Side-chain replacements in a minibinder against an Immunity protein 35 domain-containing protein

A phenylalanine stood out among the many acidic and polar side chains of the site on the target, an Immunity protein 35 domain-containing protein from Actinomycetes. All structures and binding outcomes here were computed, and none was measured experimentally.

Target sequence, possibly one domain of the protein: METESGESYEGISEDLLFELIGELSYPDNSFLTIESQGSGDQWYVVVTLDSDDRLEVEYRNPERREHRVVPGGTASRVASDVTIWVSSVVHR

Starting 77-residue minibinder: SPPTLDEVIAALRRIAEENAGEPVARIIRLPRPGRPPDVVDEIPIPAPPSVEEARQILTLRKEADQIIREQAAALAQ

In silico complex, binder last:
Amino acid sequence: METESGESYEGISEDLLFELIGELSYPDNSFLTIESQGSGDQWYVVVTLDSDDRLEVEYRNPERREHRVVPGGTASRVASDVTIWVSSVVHR
Amino acid sequence: SPPTLDEVIAALRRIAEENAGEPVARIIRLPRPGRPPDVVDEIPIPAPPSVEEARQILTLRKEADQIIREQAAALAQ
């Protein structure tokens, strides 16, 4: 996982994700990214905070032909939903 | 020097054209300061192939939003 400010984390937990979402700030730290490792599967998630303090989540998994951008709601909802999604794409 | 709004929009449209074979994932809507509110640039962006290109799209959207806000604030003075 990597933030716009350049901080990088190996692995992810829901609690860490919630904390990092809470640190998002427009414009200087406005998104974080989570991506697959390796060359085969290029899934990713991007969590973005816009200028109105609204969260947005982009999910992409080409193996499942999934690509969508949805409003994120609260930081805790986003942390939960993203954690579930990442678990599903990592564990299949 | 910082890019103009038109340069940022052109960069977004170029990314959209490079990925035109993919379904649209995002529609970026950019109102123009000093124009009627129904006059917006709509840029449908297909899903980019990498997180690096996704970051680039978001950075360009943020640059466009900041330019628009600055121009709108200048007109309100």

The binder's second helix lay across target Phe31, Thr33 and Tyr44, all on strands, and reached the target loop bearing Tyr26 and Pro27. The binder loop preceding this helix met target Arg60 and His67. Each trial altered the current lead, initially the starting binder, and was compared with it.

1. With p.Thr59Arg + p.Lys62Thr in the second helix, predicted binding was greatly reduced. Binder Thr59 had only grazed target Phe31, whereas Lys62 had paired with target Glu4, rested against Tyr26 and Pro27, and hydrogen-bonded to Ser30 and the Pro27 backbone. Losing that network may have mattered, but the variant could not be placed reliably.

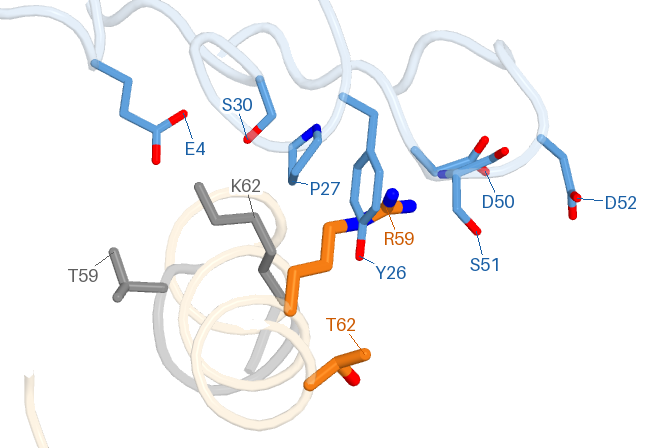
The p.Thr59Arg + p.Lys62Thr variant on the earlier design's pose, with old side chains gray, new ones orange, and target residues including Glu4, Tyr26, Pro27 and Ser30 blue. These views use one predicted model apiece and draw its polar contacts as dashes; the text follows the consensus of the predictions, so the two can differ.

2. The pair p.Pro49Ala + p.Asp65Glu improved predicted binding and was carried forward. Binder loop residue 49 kept its backbone hydrogen bond to target Arg60. In the helix, the longer Glu65 hydrogen-bonded to target Tyr26, which Asp65 had scarcely reached, and binder Gln66 settled against target Pro27. Contacts from binder Pro48 to target Tyr44 (a backbone hydrogen bond) and from binder Val51 to target Glu35 were lost. Either replacement could have supplied the gain.

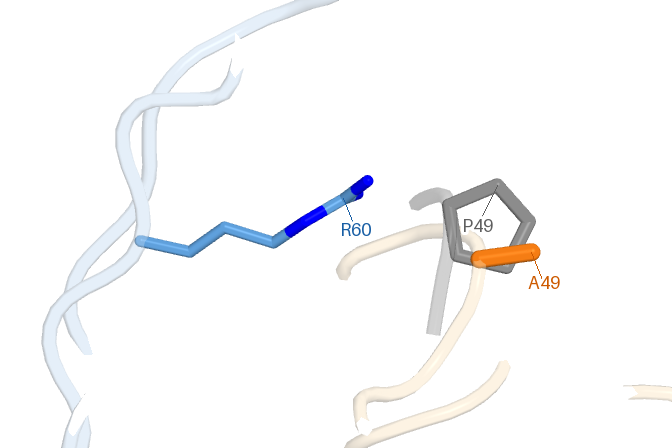
The p.Pro49Ala replacement beside target Arg60.

3. Predicted affinity fell sharply with p.Leu58His + p.Gln66Asp. Mid-helix, His58 retained leucine's contact with target Phe31, touched target Thr48 and hydrogen-bonded to target Ser30. Asp66 kept glutamine's hydrogen bond to target Tyr26 but left Pro27. A polar ring in a hydrophobic position, or added negative charge near an acidic target, may have outweighed the new contacts.

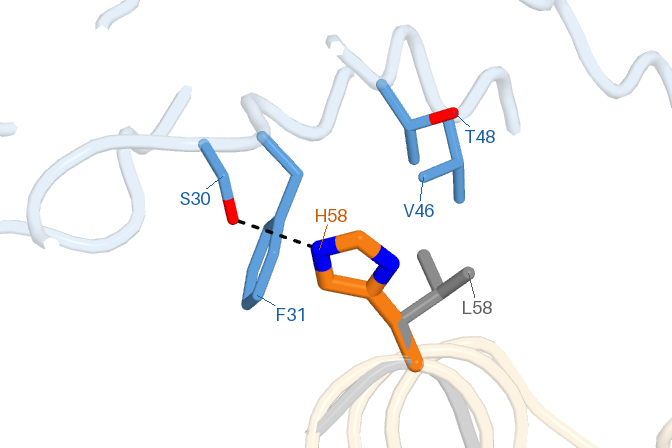
The p.Leu58His replacement with target Ser30, Phe31, Val46 and Thr48.

4. The variant p.Glu65Met + p.Gln66Asn was predicted to bind far worse. Both helix positions lost their hydrogen bonds to target Tyr26: methionine merely brushed the ring, and the shorter asparagine held no lasting contact. This target loop appeared to suit polar groups with enough reach.

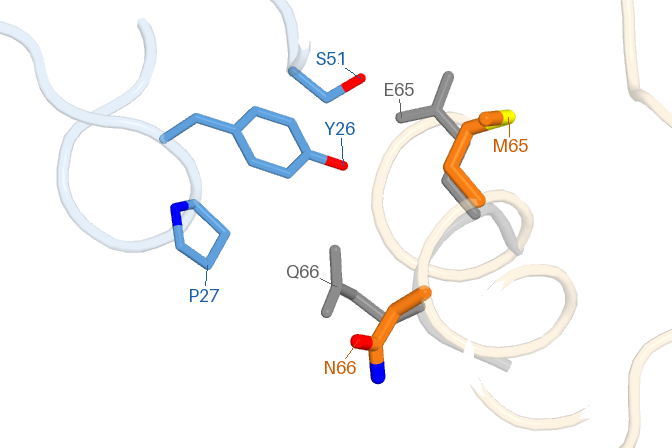
The p.Glu65Met + p.Gln66Asn pair near target Tyr26, Pro27 and Ser51.

5. Combining p.Val51Leu + p.Glu65Ala reduced predicted binding. Early in the helix, Leu51 added target Glu35 to valine's contacts with Thr33 and Tyr44, and binder Glu52 no longer sat near that like charge. However, Ala65 could not hydrogen-bond to target Tyr26, and binder Gln66 left target Pro27, which plausibly cost more.

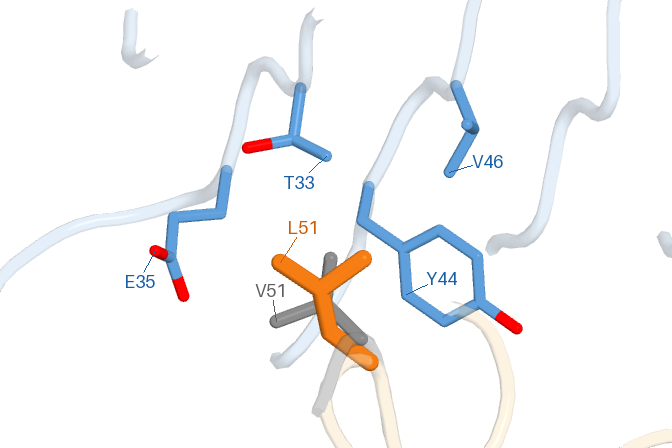
The p.Val51Leu replacement with target Thr33, Glu35, Tyr44 and Val46.

6. With p.Val51Pro + p.Lys62Arg, the design came out far behind in the prediction. Pro51 exchanged contact with target Thr33 for Glu35, while Arg62 reproduced lysine's interactions except the hydrogen bond to target Ser30. These modest shifts did not clearly explain so large a drop.

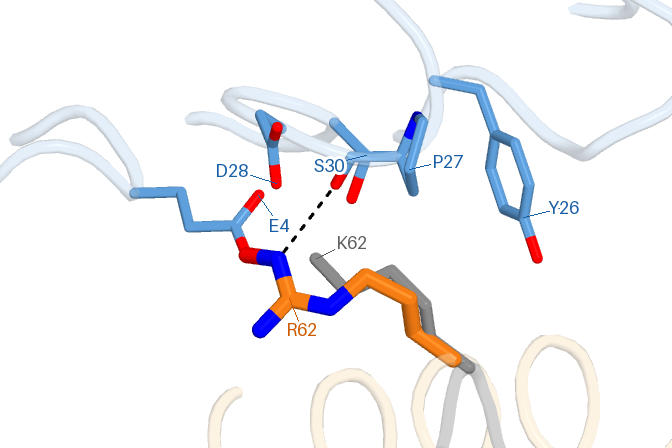
The p.Lys62Arg replacement with target Glu4, Tyr26, Pro27 and Ser30.

7. After p.Arg55His, predicted binding was essentially unchanged, and the current lead was retained. This helix position lost its salt bridges to target Glu2 and Glu35 but still met Phe31 and hydrogen-bonded to Thr33. Either the bridges contributed little, or their loss was offset as binder Glu52 ceased to crowd target Glu35.

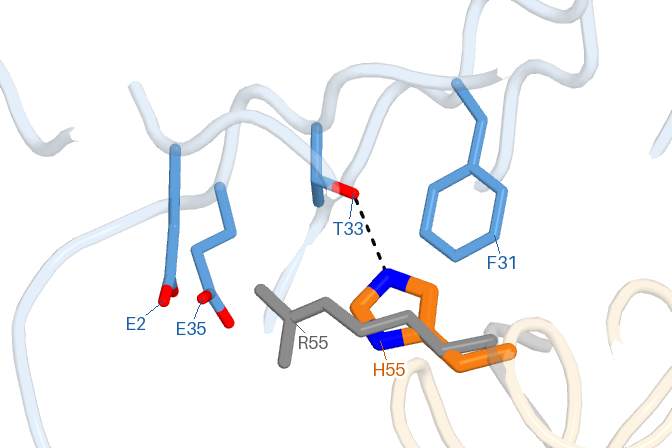
The p.Arg55His replacement with target Glu2, Phe31, Thr33 and Glu35.

8. The pair p.Val51Lys + p.Arg61Thr scored far below the current lead. No dependable binding arrangement emerged. The replacements put a charge where valine had fitted against target Thr33 and Tyr44, and removed the helix's salt bridge to target Glu56; either might have been responsible.

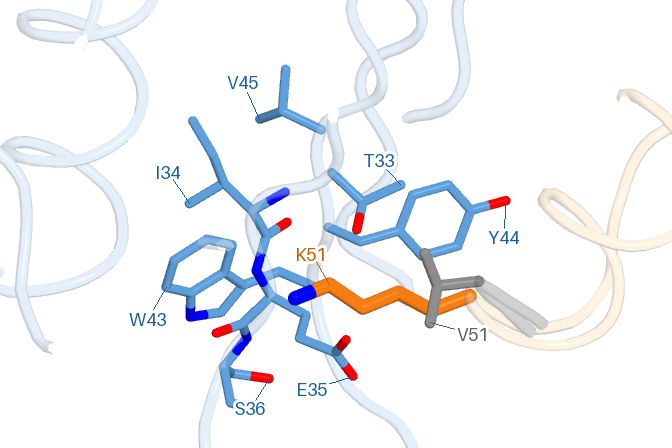
The p.Val51Lys replacement overlaid on the earlier design's pose, near target Thr33, Glu35 and Tyr44.

9. Predicted affinity rose with p.Ala47Glu, which joined the current lead. Alanine in this binder loop had touched only target His67. Glutamate kept that contact, lay against target Arg60 and formed a salt bridge with it, apparently exploiting a positive charge on a largely acidic surface.

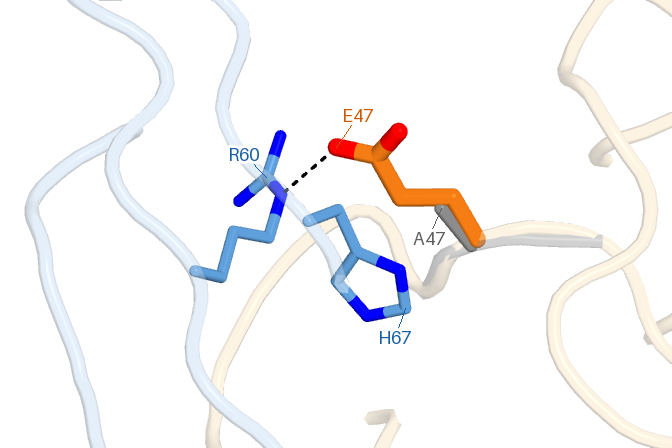
The p.Ala47Glu replacement beside target Arg60 and His67.

10. For p.Ala49Pro + p.Lys62Thr, predicted binding was greatly reduced. Binder Ala49 had bonded through its backbone to target Arg60, and Lys62 had engaged target Glu4, Tyr26 and Pro27. The new complex was too uncertain to show which interactions survived.

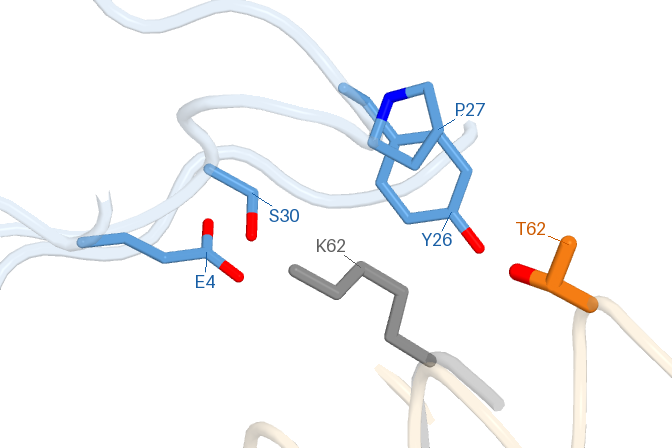
The p.Lys62Thr replacement overlaid on the earlier design's pose, near target Glu4, Tyr26, Pro27 and Ser30.

11. Alone, p.Ala49Pro also scored far below the current lead, so it could account for the preceding result. Again the binder had no reliable placement. Proline may have constrained the loop facing target Arg60, but because the starting design had docked with Pro49, any such penalty probably depended on other residues, perhaps binder Glu47.

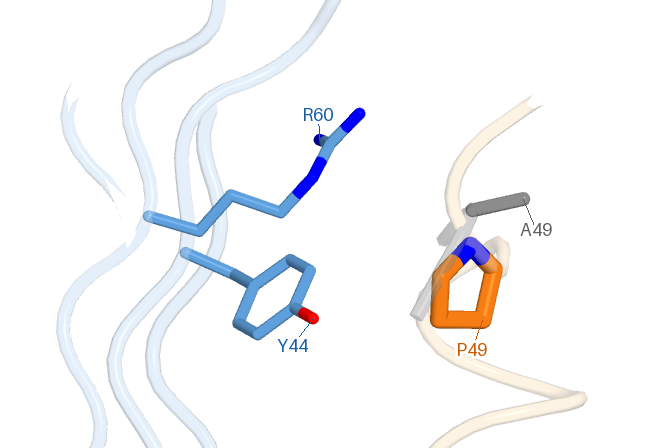
The p.Ala49Pro replacement with target Tyr44 and Arg60.

12. The p.Leu58Val variant was predicted to bind worse. Valine still touched target Phe31, while binder Val51 gained contact with target Glu35 and binder Pro48 lost it with target Glu58. The shorter, beta-branched side chain probably filled the space less well and suited the helix less.

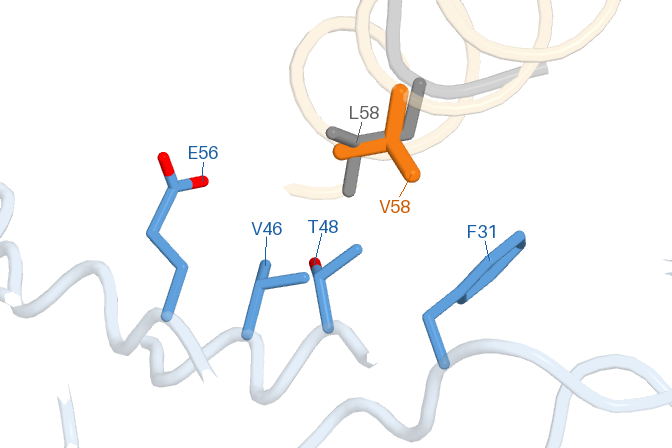
The p.Leu58Val replacement with target Phe31, Val46, Thr48 and Glu56.

13. With p.Leu58Ala, predicted affinity fell steeply. Contact with target Phe31 persisted and binder Val51 again met target Glu35, but binder Glu47 parted from target Arg60. Since alanine favors helices, the decline from leucine through valine to alanine pointed to lost hydrophobic bulk.

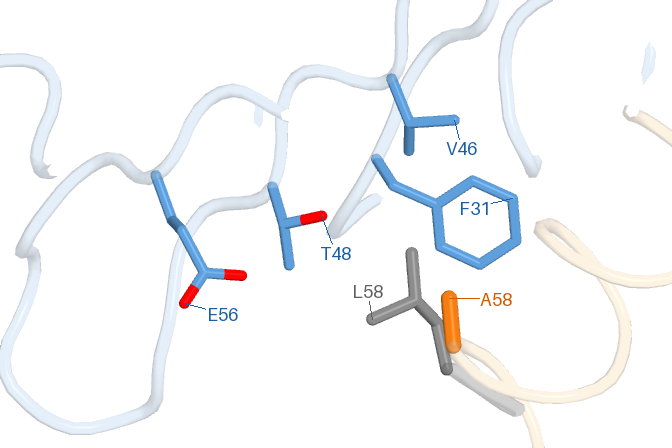
The p.Leu58Ala replacement with target Phe31, Val46, Thr48 and Glu56.

14. The combination p.Arg55Ala + p.Thr59Arg came out behind in the prediction. Both new side chains met target Phe31, but Ala55 gave up the salt bridges to target Glu2 and Glu35 and all contact with Thr33. Binder Glu47 and Pro48 also disengaged from target Arg60 and Glu58, respectively. Comparison with His55 suggested, without proving, that the hydrogen bond to target Thr33 mattered.

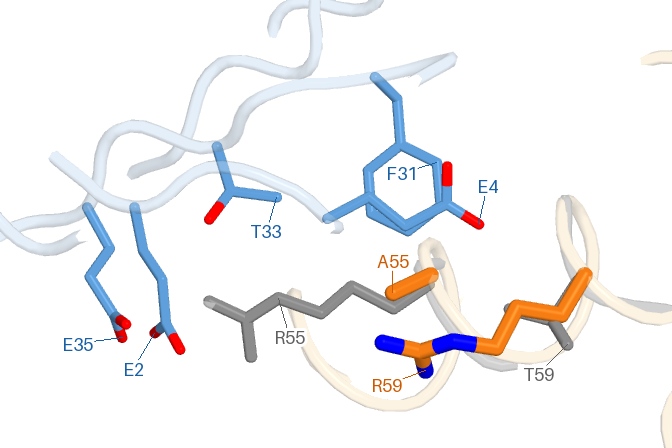
The p.Arg55Ala + p.Thr59Arg pair with target Glu2, Glu4, Phe31, Thr33 and Glu35.

15. Predicted binding was reduced by p.Pro48His. In the binder loop, histidine kept the backbone hydrogen bond to target Arg60, bonded to target Tyr44 and Glu58, and leaned on His67. Neighboring binder Glu47, however, lost its packing and salt bridge with target Arg60, seemingly a poor exchange.

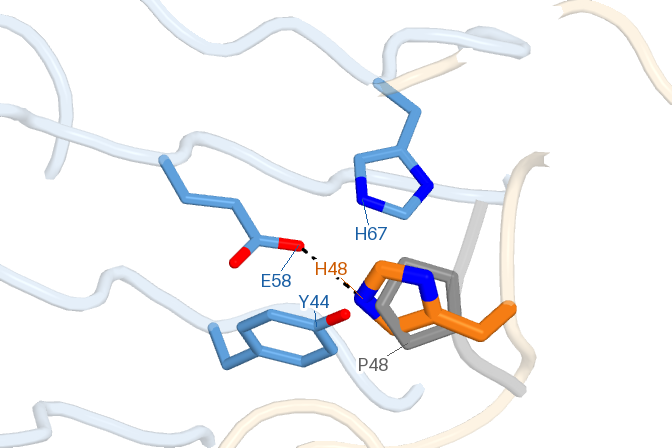
The p.Pro48His replacement with target Tyr44, Glu58 and His67.

16. Applied to the current lead, p.Thr59Arg + p.Lys62Thr improved predicted binding and was kept. Arg59 lay against target Phe31, which threonine had hardly reached. Thr62 stayed against target Tyr26 and Pro27 without lysine's salt bridge to Glu4 or hydrogen bond to the Pro27 backbone. The same pair had scored far below the start in trial 1; the intervening replacements at binder positions 47, 49 and 65 may have anchored the interface enough to permit this trade.

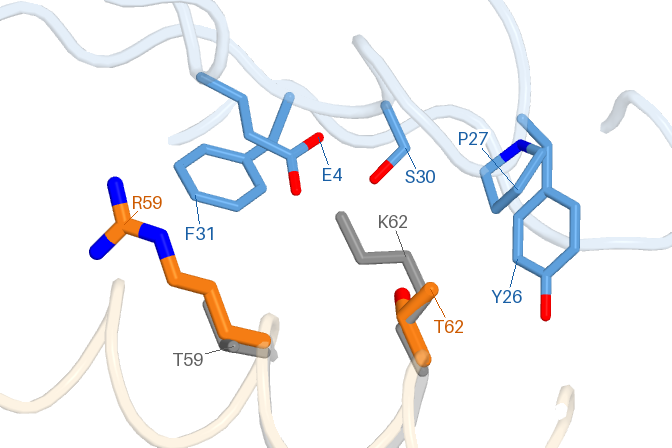
The p.Thr59Arg + p.Lys62Thr pair with target Glu4, Tyr26, Pro27, Ser30 and Phe31.

17. The variant p.Ala49Gln + p.Ser50Trp was predicted to bind far worse. Binder Ser50 had only skimmed target Tyr44 and Arg60. Larger side chains may have crowded this loop away from the target, although no trustworthy arrangement was obtained to confirm it.

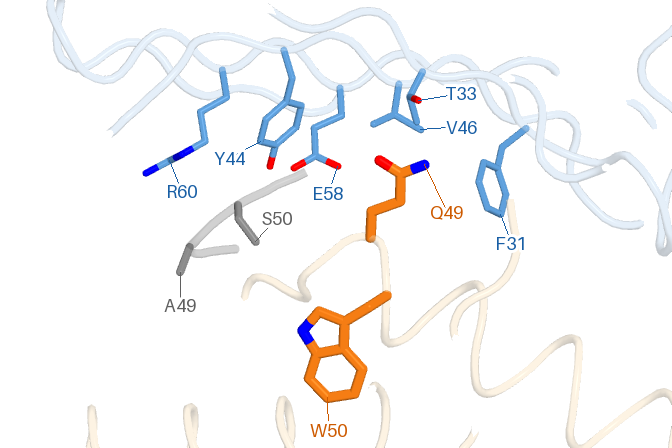
The p.Ala49Gln + p.Ser50Trp variant overlaid on the earlier design's pose, near target Tyr44, Val46, Glu58 and Arg60.

The best design came from trial 16 and carried p.Ala47Glu + p.Pro49Ala + p.Thr59Arg + p.Lys62Thr + p.Asp65Glu. It was predicted to bind far better than the start, with a confidently modelled interface.

Final sequence: SPPTLDEVIAALRRIAEENAGEPVARIIRLPRPGRPPDVVDEIPIPEPASVEEARQILRLRTEAEQIIREQAAALAQ

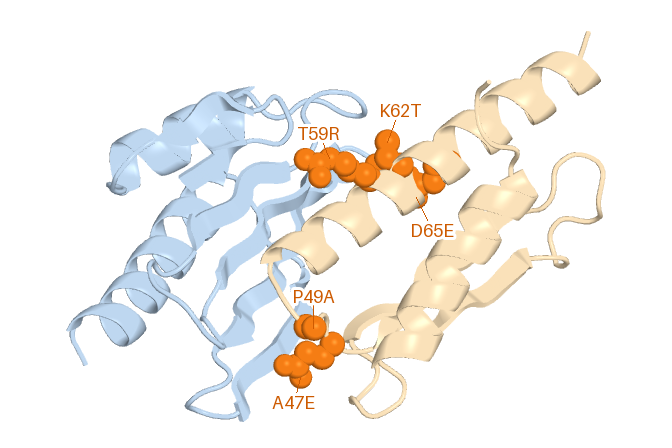
The final complex, with the target pale blue, the binder pale orange and side chains differing from the start as orange spheres.

Overall, the predictions favored a hydrophobic center with polar anchors on both sides. Binder Leu58 covered target Phe31, joined by Arg59, while binder Val51 and Ala54 met target Tyr44. Binder position 55 accepted arginine or histidine, both hydrogen-bonding to target Thr33. On one side, target Arg60 was best served by an acidic binder residue 47 and backbone hydrogen bonds from Pro48 and Ala49. On the other, target Tyr26 suited long polar side chains at binder positions 65 and 66. Binder Arg26, on the first strand, paired with target Glu56 and Glu58, and binder Arg61 with target Glu56, though neither arginine was tested alone.

The predictions disfavored smaller residues at binder position 58, histidine at 48 and a return to proline at 49. They also disfavored combinations that enlarged binder residues 49 and 50, replaced Val51 or removed hydrogen bonds to target Tyr26. Binder Arg59 with Thr62 was favored only in the design that already carried Glu47, Ala49 and Glu65.